# Side-chain recognition between a nanobody and RsfS

The target was ribosomal silencing factor RsfS.

Target sequence: MNLKQQLAAVTDIIEELKGEDIVTLKVLDQSADIEAIVIATGRSTQHTRGIANNVKIEAKRLGMKVVGIEGTETGHWILVDLAEVVVHVMSAKTREFYKLEKLWTGADEAEDSAPIKDNNA

Starting nanobody, numbered sequentially rather than by an antibody scheme: QVQLVESGGGLVQAGGSLRLSCAASGRKGRFRTMGWYRQAPGKQRELVAAINLLGFANYGDFVKGRFTISRGNAKNTVYLQMNSLSVEDTAVYYCAATDRLLTPDGPRRPENFDYWGQGTQVTVSS

Co-folded model of the target and the binder:
Amino acid sequence: MNLKQQLAAVTDIIEELKGEDIVTLKVLDQSADIEAIVIATGRSTQHTRGIANNVKIEAKRLGMKVVGIEGTETGHWILVDLAEVVVHVMSAKTREFYKLEKLWTGADEAEDSAPIKDNNA
Amino acid sequence: QVQLVESGGGLVQAGGSLRLSCAASGRKGRFRTMGWYRQAPGKQRELVAAINLLGFANYGDFVKGRFTISRGNAKNTVYLQMNSLSVEDTAVYYCAATDRLLTPDGPRRPENFDYWGQGTQVTVSS
Repeated sequence: MNLKQQLAAVTDIIEELKGEDIVTLKVLDQSADIEAIVIATGRSTQHTRGIANNVKIEAKRLGMKVVGIEGTETGHWILVDLAEVVVHVMSAKTREFYKLEKLWTGADEAEDSAPIKDNNA
Repeated sequence: QVQLVESGGGLVQAGGSLRLSCAASGRKGRFRTMGWYRQAPGKQRELVAAINLLGFANYGDFVKGRFTISRGNAKNTVYLQMNSLSVEDTAVYYCAATDRLLTPDGPRRPENFDYWGQGTQVTVSS
């Protein structure tokens, strides 16, 4: 399953479970071994757990590698590690506080090449 | 076999700065999370800082903005910049690594880390 197929599958799972504000970002740092990040919002800690759990289960069924899941104890920020794709399922409050999209948006201006630029330079 | 080797420890005056380095060898891939723990005499080992492959860092409450963890350009290398040191920072500092990705909620406890360095002594004198 290539990266495009993985992202489509993950996005479809999240949408089926009514996950909100889905954003996909490419990771340009080749040393990270992670290709993309998917961020989604859940309405409650139970909803974030439901989304994250189903992403884990369905990704495994589809043949993606499941490295692990983190953050289920609180449910405010759950990370599903699919090796090449990392899925963040967050409450709206936690997502607004950390502003993850802005962190990576500043680092990914060279989409098809190695990240050699510094936003402060 | 994986080995984590710390460097940069030593004696420093209160208010001073010190930079710790850690490099891993014997590992084919990158660790998803690397970090620093410390242990003072008579105390339990406690988190100083950890950083994941995506650049997310977490710090122990006692750090209060004085320390900064960063990833080096070399594979499986991390640094700890320690500023405004006080005698309470005197401890053995250990590099640690795991294949779990860090979030604010974890991994934080020592048992969540699979690999450990020998430790480097940091001594802060008045």

All structures and binding outcomes here were computed, and none was tested by experiment.

## 1. Positions 53 and 56

The first mutant changed the binder's CDR2, L to I at position 53 and F to Y at position 56, and was predicted to bind worse than the start. I53 kept target I34 but lost target A32. F56 had packed against target W77, L100, L103 and W104, whereas Y56 met target W77 and Y98. Altered branching or a hydroxyl near nonpolar groups may have spoiled the fit. The start remained the running best.

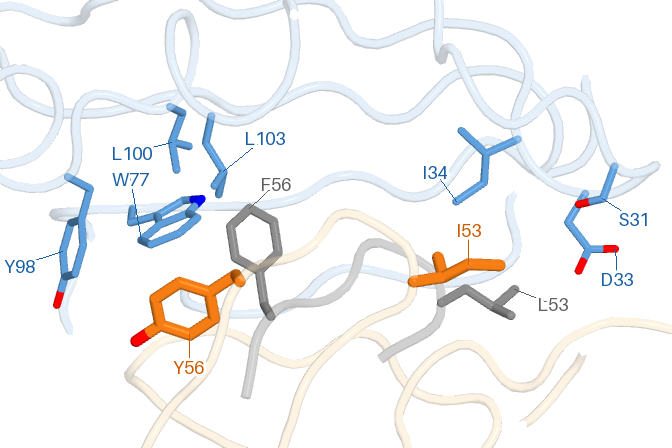
L to I at position 53 and F to Y at position 56, with old side chains gray, new ones orange and target residues, including I34, W77 and Y98, blue. Dashes in these pictures mark polar contacts in a single prediction; the discussion ignores those that don't recur across predictions.

## 2. Positions 53 and 103

With L to F at position 53 and T to L at position 103, predicted affinity was lower. Binder L53 had rested against target A32 and I34, and binder T103, in CDR3, against target L79. Both replacements were larger, so crowding was plausible, but the mutant could not be placed reliably.

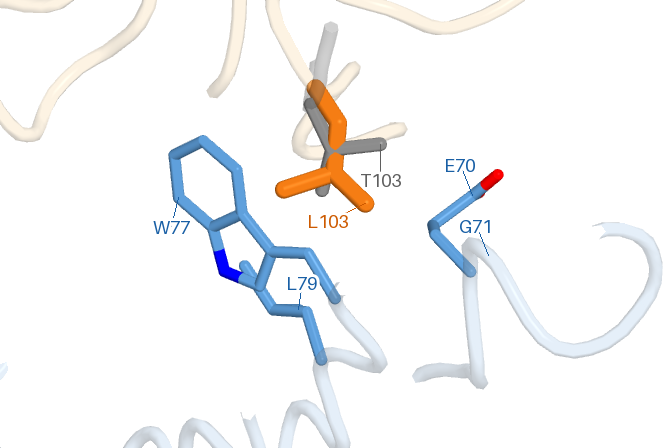
T to L at position 103, beside target E70, W77 and L79.

## 3. Positions 53 and 105

L to W at position 53 with D to W at position 105 was predicted to be severely damaging. One bulky indole replaced the leucine beside target A32 and I34, and another the CDR3 carboxylate hydrogen-bonded to target T74. No dependable complex emerged, leaving excess bulk and a lost bond as conjectures.

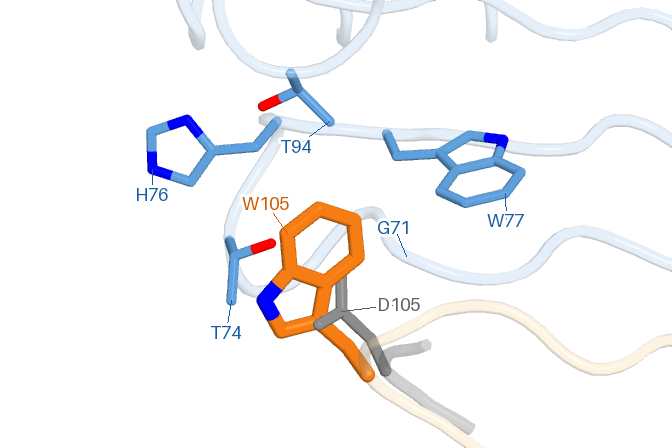
D to W at position 105, near target T74, H76 and W77.

## 4. Positions 32, 99 and 100

This mutant combined R to S at position 32, D to P at position 99 and R to F at position 100, and its predicted affinity was far lower. Binder R32, in CDR1, had formed a salt bridge with target D81 and a hydrogen bond to the backbone of target A83. In CDR3, R100 had paired with target E70, while D99 only grazed target V67. The new geometry was uncertain, but neither serine nor phenylalanine could supply the missing positive charges.

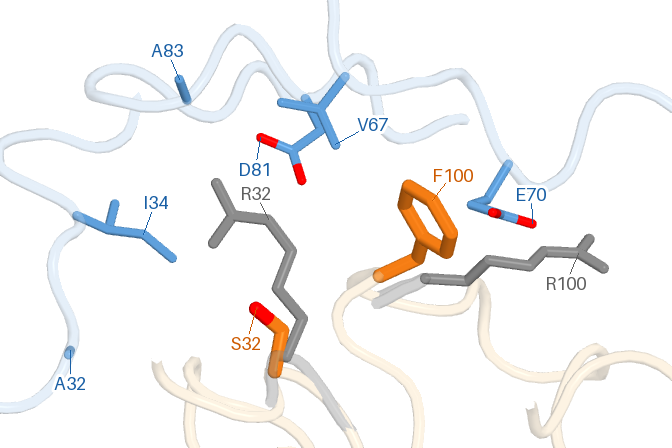
R to S at position 32 and R to F at position 100, overlaid on the earlier pose near target E70, D81 and A83.

## 5. Positions 53 and 101

Changing L to D at position 53 and L to T at position 101 gave a mutant predicted to bind much worse. Binder L101 had lain against target L79, D81 and V86, and binder L53 against target A32 and I34. Polar groups would probably give up water for little return on these largely nonpolar patches, although no trustworthy placement showed this.

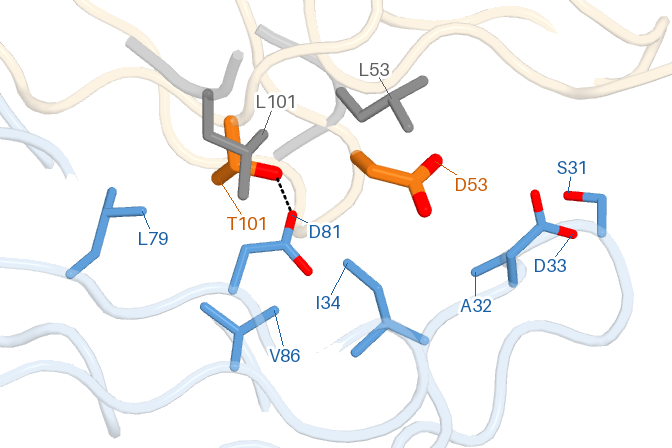
L to D at position 53 and L to T at position 101, with target A32, I34, L79 and V86.

## 6. Positions 30 and 100

R to F at position 30 and R to Q at position 100 were together predicted to be highly damaging. Binder R30, in CDR1, had leaned on target S31, and neutral glutamine could not reproduce the salt bridge from binder R100 to target E70. Lost charge was again a candidate cause, though the new contacts were unresolved.

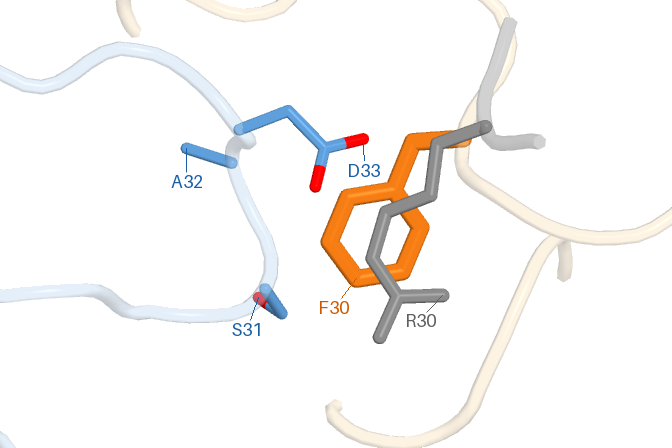
R to F at position 30, superimposed on the earlier pose beside target S31, A32 and D33.

## 7. Positions 54, 56 and 102

After L to F at position 54, F to V at position 56 and L to P at position 102, predicted affinity was much lower. Binder L54 had fitted against target I34, I37 and W104, and binder F56 against the hydrophobic patch including target W77. Binder L102 had no lasting partner. The mutant's orientation was unclear, but redistributed bulk in CDR2 or a proline restricting CDR3 could have been responsible.

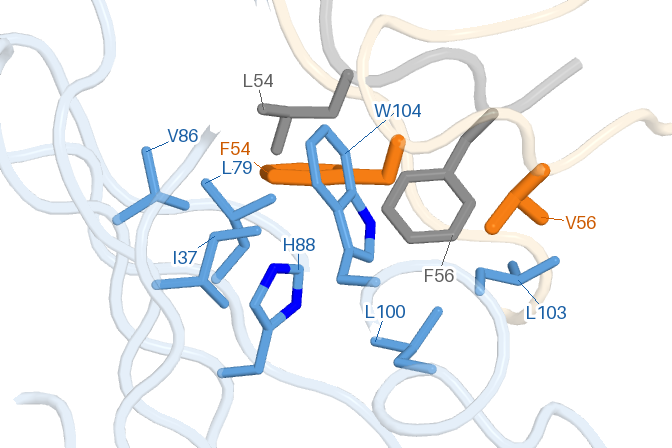
L to F at position 54 and F to V at position 56, among target I37, L100, L103 and W104.

## 8. Positions 28 and 30

K to T at position 28 with R to Y at position 30 was predicted to be advantageous. Neither residue at binder position 28 held a steady contact. Where R30 had met target S31, Y30 packed against target D33 and formed a backbone hydrogen bond with it. CDR1 may have sat better, though removing two positive charges could also have mattered. This mutant became the running best.

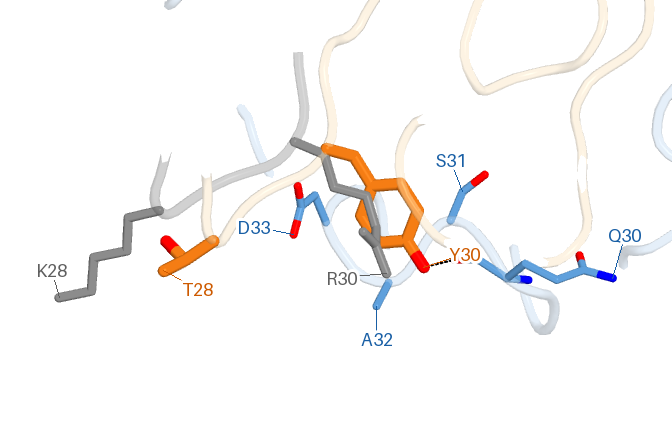
K to T at position 28 and R to Y at position 30, alongside target Q30 through D33.

## 9. Positions 29 and 30

The mutant carrying G to K at position 29 and Y to R at position 30 was predicted to bind worse than the running best. K29, like the glycine, only brushed target D33. R30 exchanged the tyrosine's contacts with target D33 for a hydrogen bond to target S31. The binder also moved, gaining some packing elsewhere but losing that of R100 against target E70 and L101 against target D81, so the cost may have extended beyond CDR1.

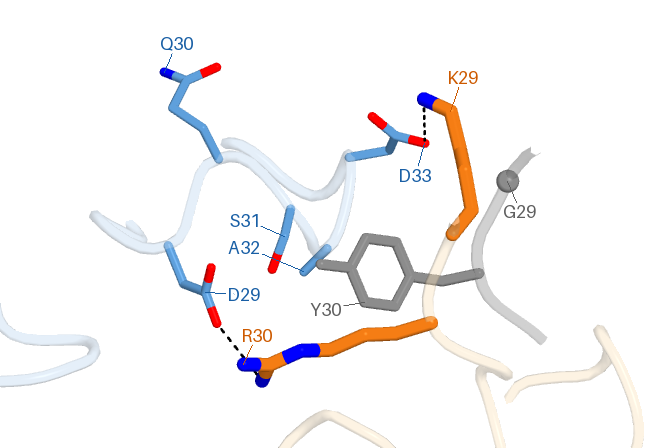
G to K at position 29 and Y to R at position 30, near target S31 and D33.

## 10. Positions 56, 59 and 105

With F to I at position 56, Y to N at position 59 and D to E at position 105, predicted affinity was higher. In the running best, F56 had touched target W77 and Y98; I56 touched target W77, L100 and I116. Binder position 59 had no stable contact either way. D105 had engaged target G71 and T74, whereas the longer E105 reached target W77 and Y98, hydrogen-bonding to the latter.

As the binder resettled, T103 gained target W77 and Y30 lost its backbone bond. A better fit around target W77 was a possible explanation, though no mutation was tested alone. All three were carried forward.

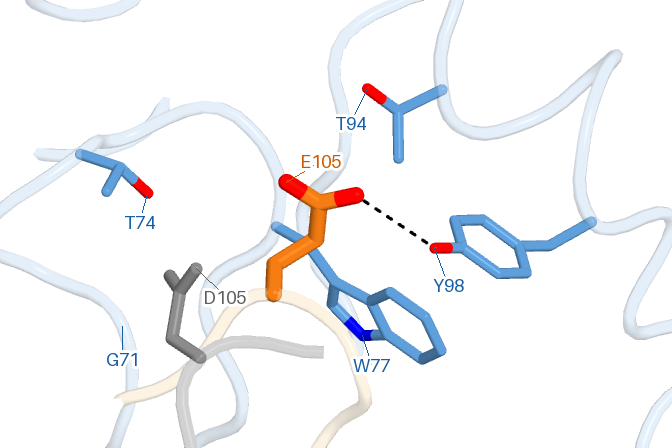
D to E at position 105, with target T74, W77 and Y98.

## 11. Positions 100, 102 and 104

R to K at position 100, L to D at position 102 and P to I at position 104 were jointly predicted to be very damaging. The binder adopted a different orientation. K100 retained the charge but not the salt bridge to target E70, and I104 lost the proline's packing against target W77 and Y98. Binder L102 had skimmed target E70, whereas D102 had no steady partner, perhaps because the two carboxylates repelled each other.

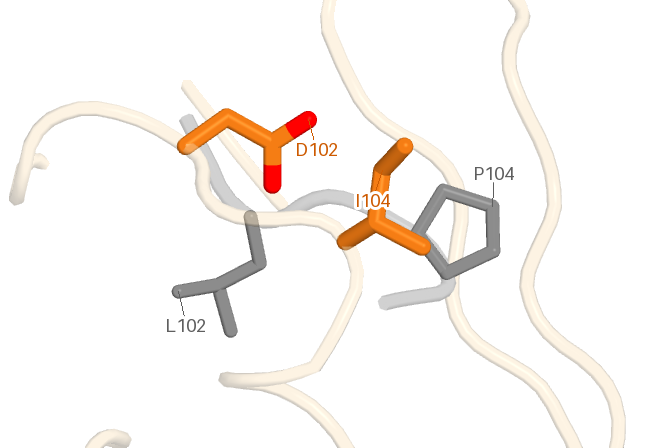
P to I at position 104 and L to D at position 102, with the old binder superimposed on the new pose.

## 12. Positions 54, 100 and 104

Combining L to M at position 54, R to Y at position 100 and P to I at position 104 left predicted affinity far lower. M54 traded target I34 for target H88, and I104 this time kept target W77 and Y98. Y100 lay against target V67, abandoning the salt bridge to target E70.

In the shifted complex, binder T103 and G106 hydrogen-bonded to target E70, but T103 left target L79 and E105 lost its bond to target Y98. The neutral hydrogen bonds may have been poor substitutes for the ion pair.

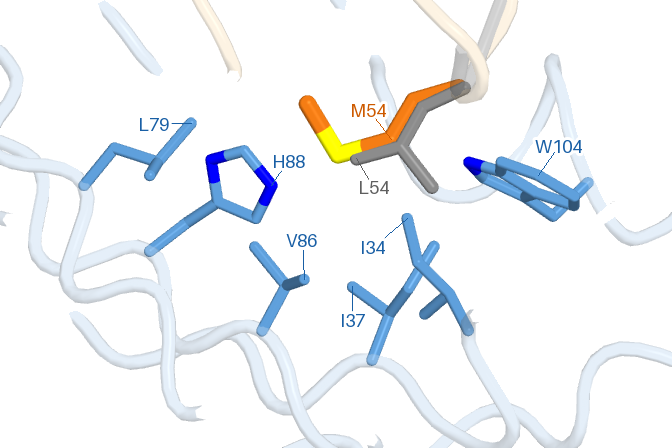
L to M at position 54, among target I34, I37, V86, H88 and W104.

## 13. Positions 106 and 107

G to T at position 106 and P to S at position 107 produced a mutant predicted to bind better. Neither original residue had a persistent contact, and nor did S107, but T106 packed against target E70. With an adjustment in the binder's position, L102 also settled against target E70, and E105 moved its hydrogen bond from target Y98 to target T74. Binder R32 lost its bond to target A83. Added packing or a backbone freed of proline may have helped, and both mutations entered the running best.

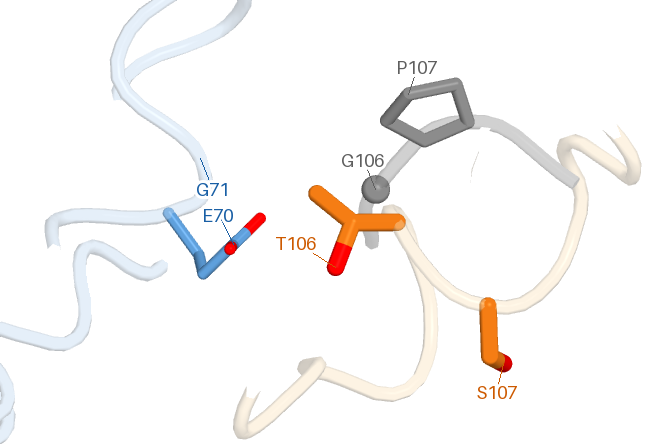
G to T at position 106 and P to S at position 107, beside target E70 and G71.

## 14. Positions 30 and 104

For Y to N at position 30 with P to N at position 104, predicted affinity was lower. Binder Y30 by now only grazed target S31, and N30 made similarly faint contact with target D33. N104 kept target W77 but lost target Y98, and binder I56 slipped away from target L100. A polar amide probably suited the aromatic surface less well than the proline ring.

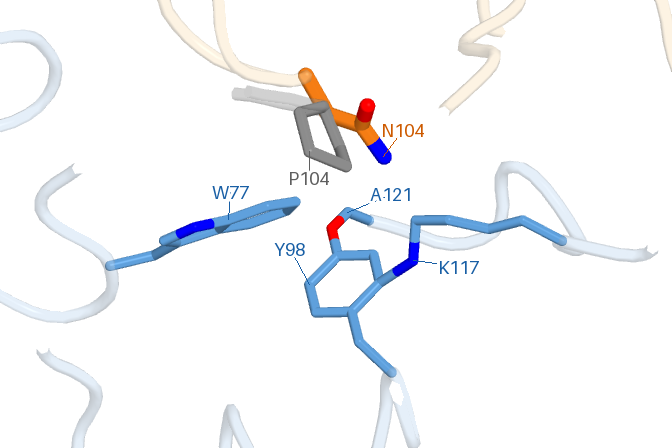
P to N at position 104, near target W77 and Y98.

## 15. Positions 30 and 101

Y to R at position 30 together with L to V at position 101 was predicted to be strongly damaging. Binder position 30 stayed marginal. L101 had spanned target I34, L79, D81 and V86, but V101 reached only L79, and binder L102 lost target E70. Valine, although hydrophobic, appeared too short for this site, even if the arginine may have shared the blame.

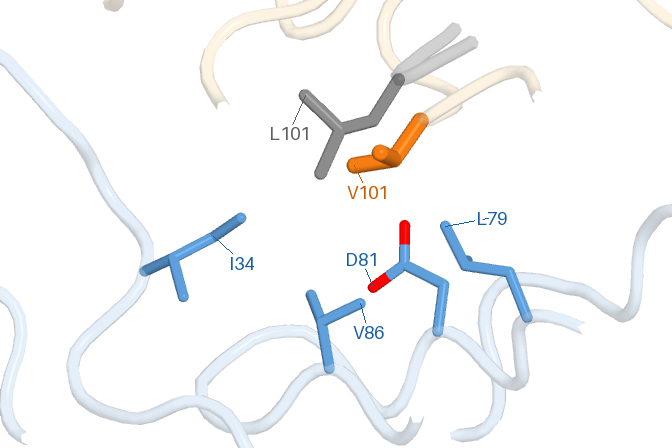
L to V at position 101, with target I34, L79, D81 and V86.

## 16. Positions 55 and 104

The mutant with G to P at position 55 and P to N at position 104 was predicted to bind worse. Local contacts did not explain this: binder position 55 still had no steady partner, and N104 retained target W77 and Y98. The binder's displacement may have mattered more, since I56 parted from target W77 and E105 from target T74.

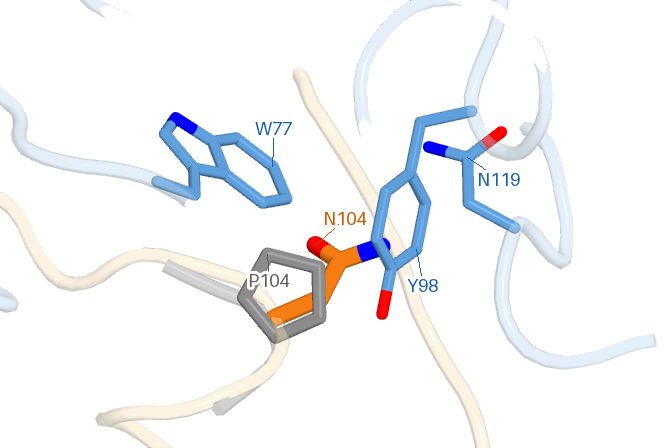
P to N at position 104, beside target W77, Y98 and N119.

## The overall best design

Mutant 13 was the overall best, with a confidently modelled interface and far higher predicted affinity than the start. It carried the new binder residues T28, Y30, I56, N59, E105, T106 and S107.

Final sequence: QVQLVESGGGLVQAGGSLRLSCAASGRTGYFRTMGWYRQAPGKQRELVAAINLLGIANNGDFVKGRFTISRGNAKNTVYLQMNSLSVEDTAVYYCAATDRLLTPETSRRPENFDYWGQGTQVTVSS

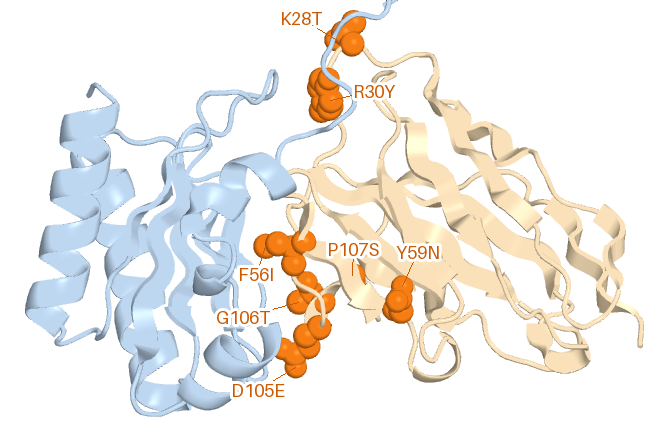
The whole final complex, with the target pale blue, the binder pale orange and side chains that differ from the start as orange spheres.

## What the predictions favored for RsfS

The predictions favored aliphatic side chains of matched size: binder leucines at 53, 54 and 101 over the surface formed by target A32, I34, I37, L79 and V86, and isoleucine at 56 against target W77 and L100. Compact binder residues completed this packing, with T103 against target W77 and L79, and P104 against target W77 and Y98.

The target's acidic groups were best met by binder arginines, with R32 facing target D81, R100 facing target E70 and the unvaried R109 facing target E73. A carboxylate at binder position 105 hydrogen-bonded to target T74, while binder L102 and T106 packed around target E70.

Because mutations always came in groups, the cautions were inferences. The predictions argued against replacing the binder's paired arginines, even with lysine at 100, against aromatic or charged residues at 53, and against giving up the proline at 104 or making the side chain at 101 shorter or more polar.